Side-chain swaps in a minibinder directed at the PRC barrel domain of RimM

The PRC barrel domain of the ribosome maturation factor RimM from Sorangium cellulosum presented a mixed surface, with acidic side chains scattered among aromatic and aliphatic ones on strands and loops. A binder had to cover the nonpolar patches without stranding the charges or the exposed backbone. All structures and binding changes described here were predicted computationally, and none was observed experimentally.

Target sequence: EGEFYACDVEGARVMTPDGDLLGHVRSLQSYPTCDVLVVERQGADSIEVPLTESFVSSVDAERQVVQLATLEGL

Starting 79-residue minibinder: SNNAKGQKARIPKDNIPEYRMSDKEIEKIAESIFLKVKAKGIESRADKVEFFFDELGKQGLTYNISRLWIAFNKLIRAQ

Predicted starting complex, target first:
């Protein structure tokens, strides 16, 4: 149904459009207009990914995968 | 986890053609928020990001979020 709990995606793999592993979800931060994934990367600073159609193609909490649509601007 | 937030999330629609702002308007809004960050002396990245999304809420900006984020993120990464 397109909804998921924040706790169910913590730790999920975050995949680039090319199928590479970018990192893992450290947390989901809630704001009035947008939720934001904080993605922990190995050997690099964490990045913020606004949870929007432009950045995120899908969230599969059962399989523990967040699929990004693009890396542009992140 | 019993301490995990019980919040639900979903991926809202962001790119609605009827509400698309021009690139110039996007840049103007992002720069305005960036100037507020500087004026308030907000130094940490986490606090700048929090301020940005709170400010979008205060301004009622529910569309173009990704474009606004890209413009703002570019400004704070350049500091």
């Amino acid at each position: 149904e397109g909804e998921f709990y924040a706790c169910d995606v913590e730790g999920a793999r975050v995949m680039t459009p090319d199928g590479d592993l970018l990192g893992h979800v450290r947390s989901l931060q809630s704001y009035p207009t947008c939720d934001v994934l904080v993605v922990e990367r190995q050997g690099a600073d964490s990045i913020e990914v606004p949870l929007t159609e432009s950045f995120v193609s899908s969230v599969d909490a059962e399989r523990q995968v967040v699929q990004l649509a693009t890396l542009e601007g992140l | 986890s019993n301490n995990a937030k019980g919040q639900k999330a979903r991926i809202p629609k962001d790119n609605i053609p009827e509400y698309r702002m021009s690139d110039k308007e996007i840049e103007k809004i992002a720069e305005s928020i960036f100037l507020k960050v500087k004026a308030k002396g907000i130094e940490s990245r986490a606090d700048k990001v929090e301020f940005f999304f709170d400010e979008l809420g205060k301004q009622g900006l529910t569309y173009n979020i990704s474009r606004l984020w890209i413009a703002f993120n570019k400004l704070i990464r350049a500091q």

All swaps were in the binder, and each mutant was compared with the parent sequence, the best design up to that point.

(1) The model indicated that glutamine 7 to histidine strengthened the interface. In the binder's N-terminal loop, Gln7 had packed against target Ala6 and formed a backbone hydrogen bond with it. His7 kept both, reached target Ser30 and Asp35, and hydrogen-bonded to the latter, plausibly suiting this polar pocket. The mutant became the parent sequence.

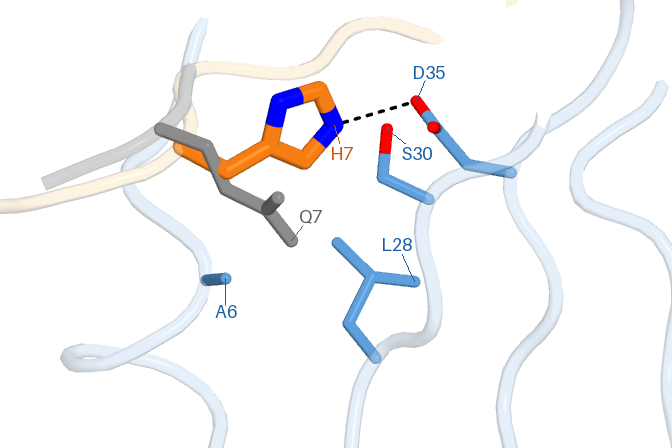
Glutamine 7 to histidine near target Ala6, Ser30 and Asp35, with the old side chain gray, the new one orange and target residues blue. The close-ups each come from a single predicted structure, whose polar contacts are dashed; the text goes by what most predictions agree on, which may be fewer bonds.

(2) The mutant combining phenylalanine 53 to tryptophan with arginine 77 to leucine was expected to bind more weakly. In helix 2, Trp53 met the same target residues as phenylalanine: Tyr31, Cys34, Val36 and Pro50. In helix 3, Leu77 lost arginine's hydrogen bond to the backbone of target Leu74. Either that loss or the bulkier ring could have been responsible.

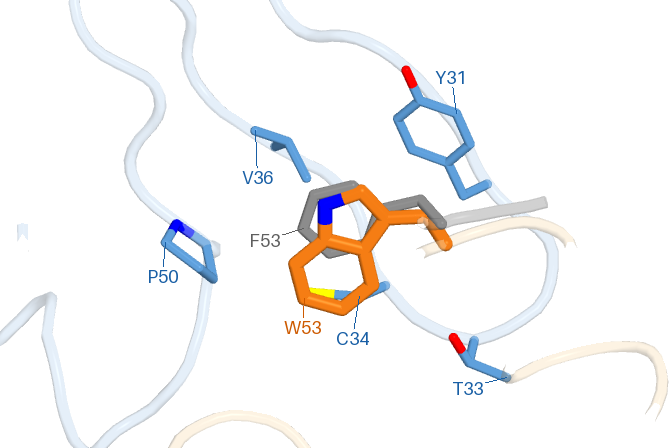
Phenylalanine 53 to tryptophan beside target Tyr31, Cys34, Val36 and Pro50.

(3) Next to the parent sequence, alanine 9 to valine with isoleucine 65 to valine gave poorer predicted binding. Val9 retained the loop's contacts with target Phe4 and added Ala6, Leu28 and Asp35, but the shorter Val65 in helix 3 held target Cys34 while losing Thr52. Binder Lys5 also lost its salt bridge to target Asp8.

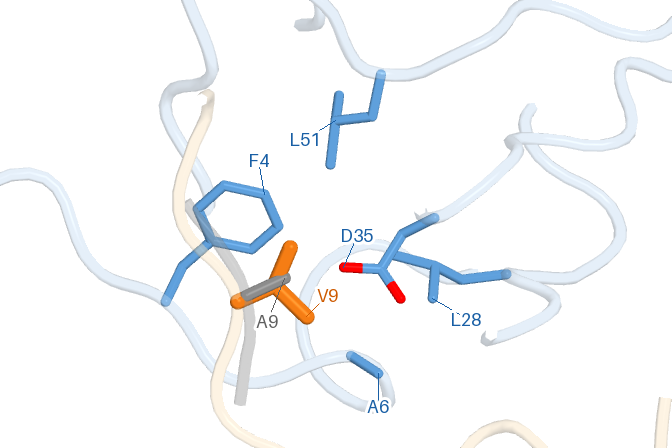
Alanine 9 to valine among target Phe4, Ala6, Leu28 and Asp35.

(4) The computed outcome of tryptophan 69 to proline was a severely destabilized complex. Trp69 had lain against target Glu48, Pro50 and Phe55, whereas the mutant could not be placed on the target with confidence. Proline removed a broad aromatic surface and probably distorted helix 3.

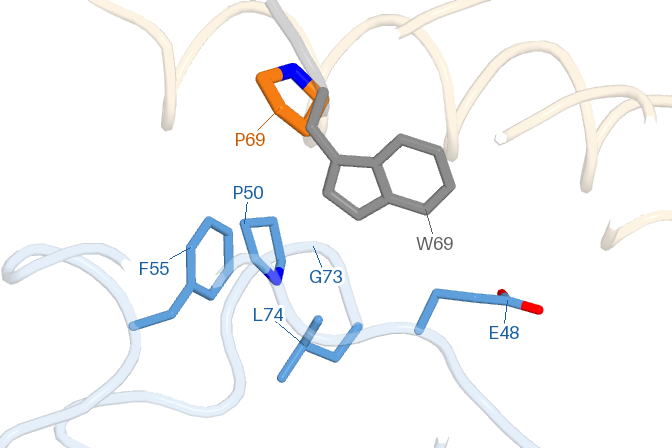
Tryptophan 69 to proline near target Glu48, Pro50 and Phe55.

(5) Introducing aspartate 54 to alanine and leucine 56 to phenylalanine loosened predicted binding. In helix 2, Asp54 had grazed target Tyr31 and Pro32, and Ala54 made no lasting contact. Phe56 pressed on target Thr33, which leucine had only brushed, but binder Leu61 and Thr62 lost that residue, suggesting a local rearrangement.

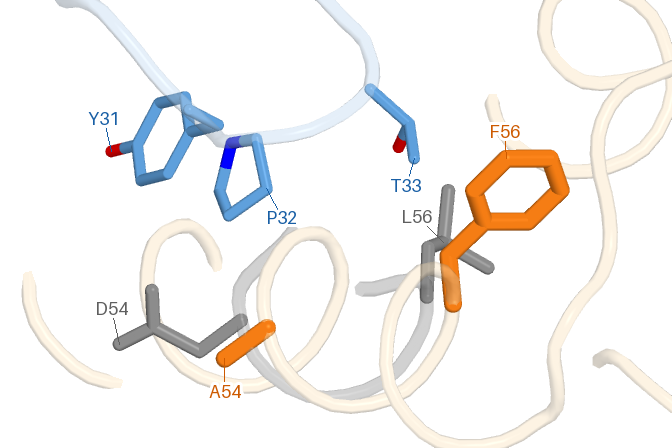
Leucine 56 to phenylalanine and aspartate 54 to alanine near target Tyr31, Pro32 and Thr33.

(6) Lysine 8 to histidine with alanine 9 to serine appeared to compromise modelled binding. His8 still lay against target Glu3 and Tyr5 but lacked lysine's salt bridge to Glu3, while Ser9 added a hydrogen bond to target Asp35. The bridge from binder Lys5 to target Asp8 also disappeared, so lost charge pairing may have outweighed the new bond.

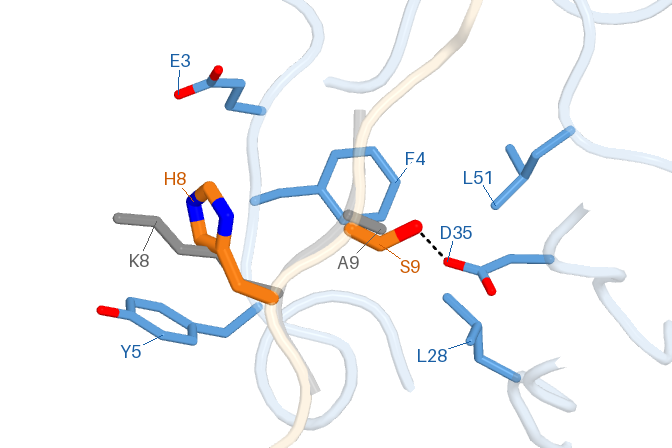
Alanine 9 to serine and lysine 8 to histidine near target Glu3, Phe4, Tyr5 and Asp35.

(7) According to the model, proline 12 to arginine with aspartate 54 to leucine strengthened the interface. Pro12, in the loop, had scarcely reached target Leu51 and Glu53. Arg12, which has the backbone NH that proline lacks, formed backbone hydrogen bonds with both. It also bonded to the backbone of target Thr33 and packed against Thr33, Cys34 and Thr52. Leu54 replaced a charge with nonpolar contact on target Tyr31. Both swaps were carried forward, their separate contributions unresolved.

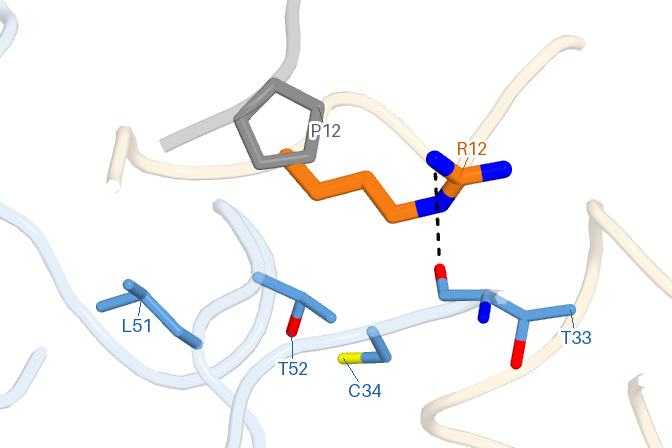
Proline 12 to arginine beside target Thr33, Cys34, Leu51 and Thr52.

(8) The leucine 56 to lysine mutant was expected to bind far more weakly. Lys56 lost only a marginal contact with target Thr33, but binder Phe53 also left target Pro50, and binder Leu54 left target Tyr31. Leucine may therefore have served mainly to hold helix 2 in position.

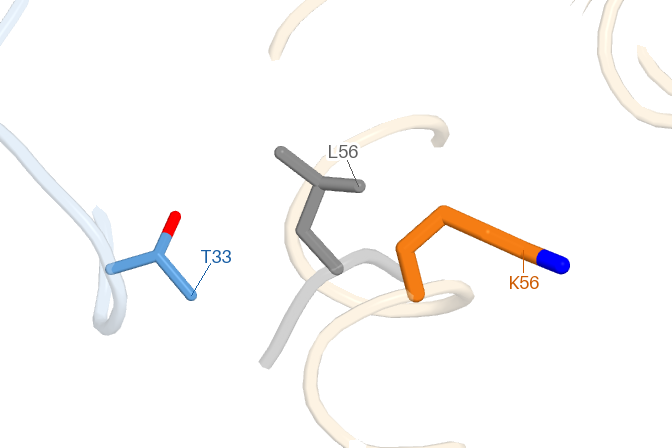
Leucine 56 to lysine near target Thr33.

(9) Relative to the parent sequence, glycine 57 to glutamine with asparagine 73 to methionine bound worse in the prediction. Gln57 in helix 2 packed against target Pro32 and Thr33, where glycine had made little contact. Met73 in helix 3 could not reproduce asparagine's hydrogen bond to the backbone of target Gly73, and binder Phe53 again lost target Pro50. Either swap could have been costly.

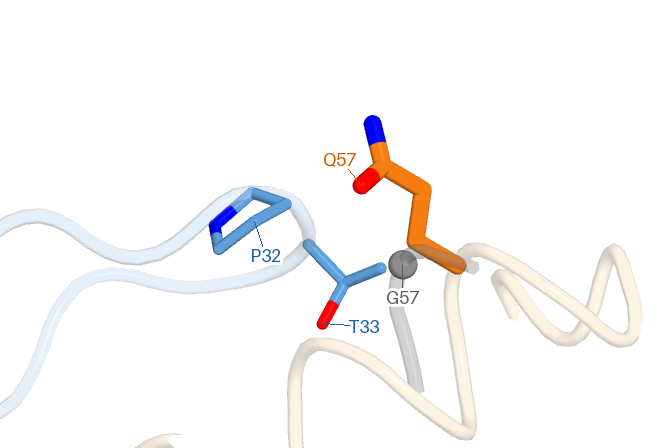
Glycine 57 to glutamine beside target Pro32 and Thr33.

(10) Arginine 10 to valine left the computed stability of the complex essentially unchanged. Val10 gave up the salt bridge and packing with target Glu3 and only skimmed nearby residues, suggesting that this loop charge pair was dispensable. The parent sequence was retained.

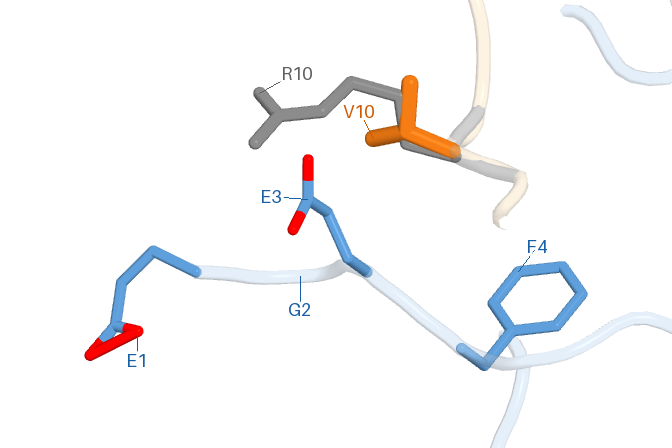
Arginine 10 to valine near target Glu1, Gly2, Glu3 and Phe4.

(11) With arginine 10 to methionine and leucine 54 to tyrosine introduced, predicted binding held steady. Met10 lay against target Glu3 without a salt bridge, and Tyr54 covered target Pro32 as well as Tyr31. The pair offered no evident advantage and was not kept.

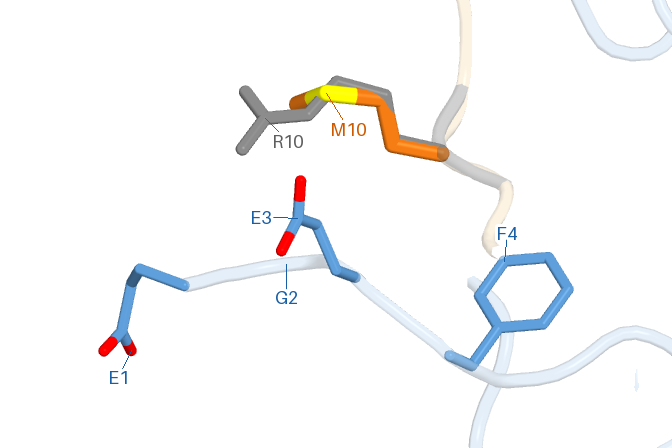
Arginine 10 to methionine near target Glu1, Gly2, Glu3 and Phe4.

(12) Phenylalanine 53 to proline appeared to compromise modelled binding severely. Pro53 kept target Tyr31 but lost Cys34, Val36 and Pro50. The small ring presumably left this hydrophobic patch uncovered and may also have bent helix 2.

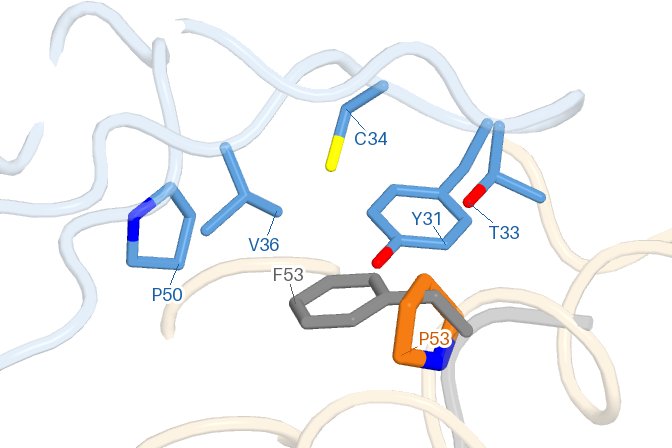
Phenylalanine 53 to proline beside target Tyr31, Cys34, Val36 and Pro50.

(13) In the model, lysine 8 to arginine with arginine 12 to histidine left the interface about as strong. Arg8 preserved the salt bridge to target Glu3. His12 lost target Thr33 and Cys34 but kept the backbone bonds with Leu51 and Glu53, hinting that these mattered more. Neither swap was adopted.

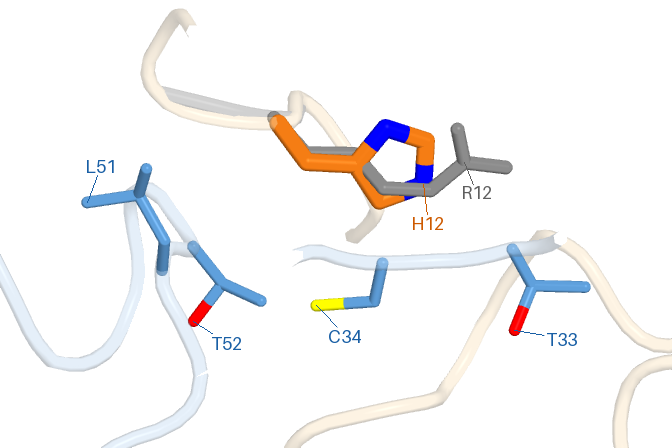
Arginine 12 to histidine near target Thr33, Cys34, Leu51 and Thr52.

(14) The mutant pairing valine 49 to phenylalanine with leucine 56 to phenylalanine was expected to bind much more weakly. Phe49 met target Glu48 as valine had, and Phe56 again reached target Thr33. These contacts did not explain the drop, although two larger rings may have crowded helix 2.

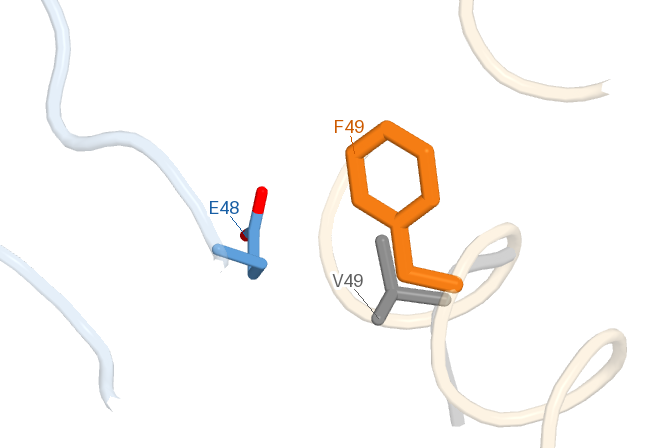
Valine 49 to phenylalanine beside target Glu48.

(15) Compared with the parent sequence, arginine 12 to glutamine was predicted to bind about equally well. Gln12 lost arginine's packing but kept the hydrogen bonds to the backbone of target Thr33, Leu51 and Glu53. A positive charge thus seemed unnecessary here, though Arg12 remained in the parent sequence.

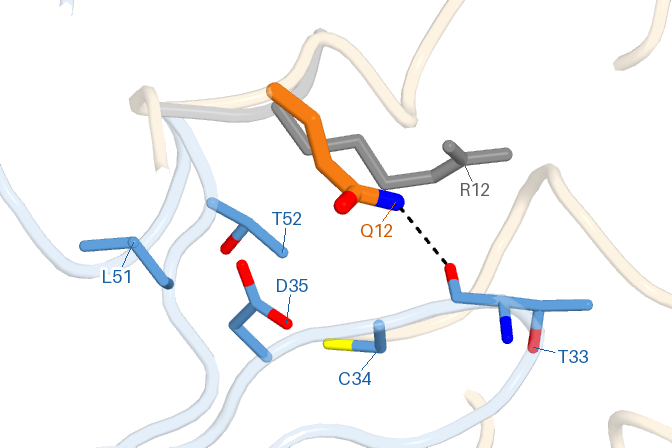
Arginine 12 to glutamine near target Thr33, Cys34, Leu51 and Thr52.

(16) The computed outcome of histidine 7 to lysine with isoleucine 70 to lysine was a complex of similar stability. Lys7 retained only the backbone bond to target Ala6, while Lys70 in helix 3 packed against target Phe55 and Gly73 as isoleucine had. Added positive charge near an acidic target may have offset the lost histidine contacts. The swaps were not carried forward.

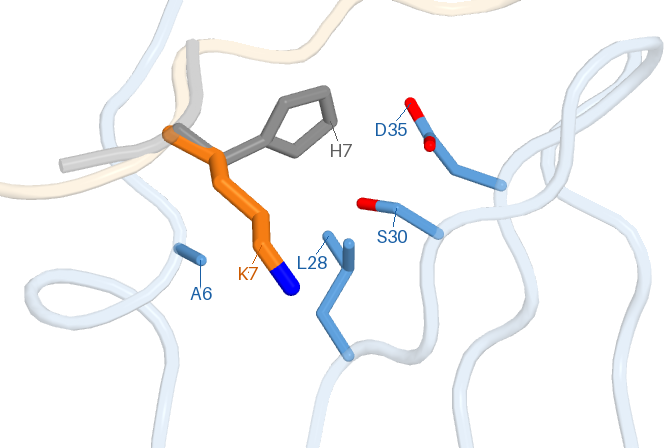
Histidine 7 to lysine near target Ala6, Ser30 and Asp35.

(17) Introducing glutamate 50 to tyrosine left predicted binding level. Both side chains lay against target Tyr31 from helix 2, so the ring found no new partner and was not kept.

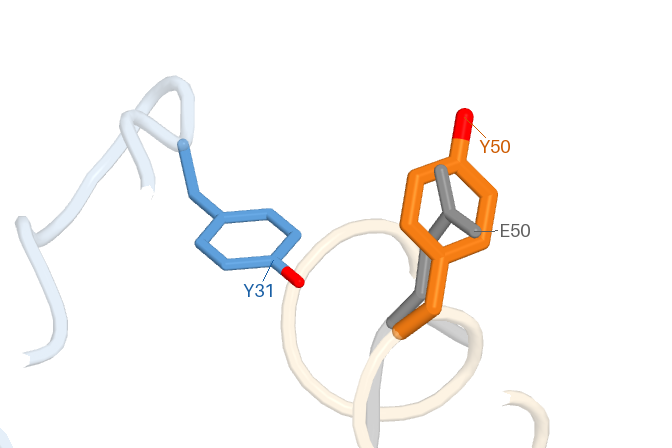
Glutamate 50 to tyrosine beside target Tyr31.

(18) Arginine 12 to lysine with lysine 13 to glutamate appeared neutral for modelled binding. Lys12 reproduced arginine's contacts except that with target Cys34. Glu13 stayed against target Glu53 despite their like charges, perhaps tolerated because water screened them. The parent sequence was unchanged.

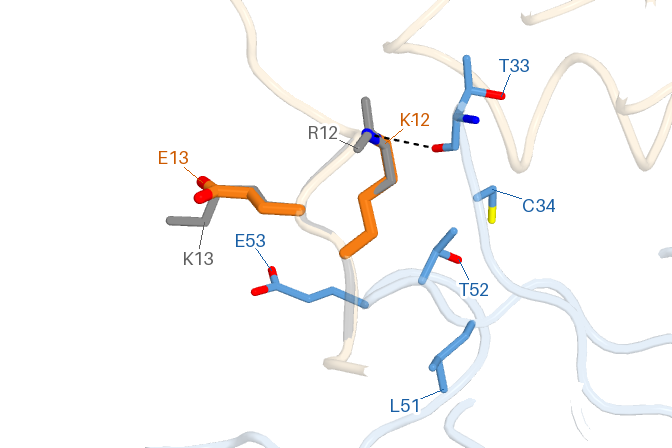
Arginine 12 to lysine and lysine 13 to glutamate near target Thr33, Leu51, Thr52 and Glu53.

The best design overall came from mutant 7 and carried His7, Arg12 and Leu54. It had a confidently modelled interface and was predicted to bind far better than the starting design.

Final sequence: SNNAKGHKARIRKDNIPEYRMSDKEIEKIAESIFLKVKAKGIESRADKVEFFFLELGKQGLTYNISRLWIAFNKLIRAQ

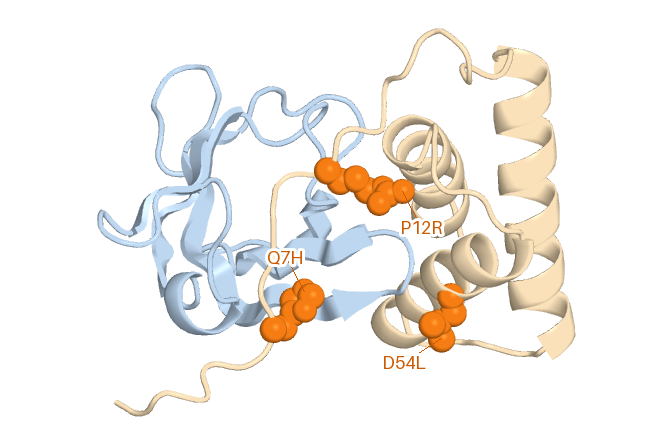
The final complex, with the target pale blue, the binder pale orange and side chains differing from the start as orange spheres.

The predictions favored a binder that combined aromatic packing with backbone pairing. Binder Phe53 covered target Tyr31, Cys34, Val36 and Pro50, and binder Trp69 covered target Glu48, Pro50 and Phe55; proline was strongly disfavored at both positions. The binder loop paired with the backbone of target Phe4, Ala6, Leu51 and Glu53 through positions 9, 7 and 12. Histidine was preferred to glutamine at 7, while arginine, lysine, glutamine and histidine, all bearing a backbone NH, seemed acceptable at 12.

Leucine was best kept at binder position 56, since every mutant replacing it fared worse. Evidence from paired swaps, and hence less certain, favored leucine or tyrosine at 54, a cation at 8, the original small or branched residues at 9, 49, 57 and 65, and hydrogen-bond donors at 73 and 77 facing the target's C-terminal backbone. Positions 10, 13, 50 and 70 appeared more permissive. The predictions gave no general reward for added bulk, particularly in helix 2.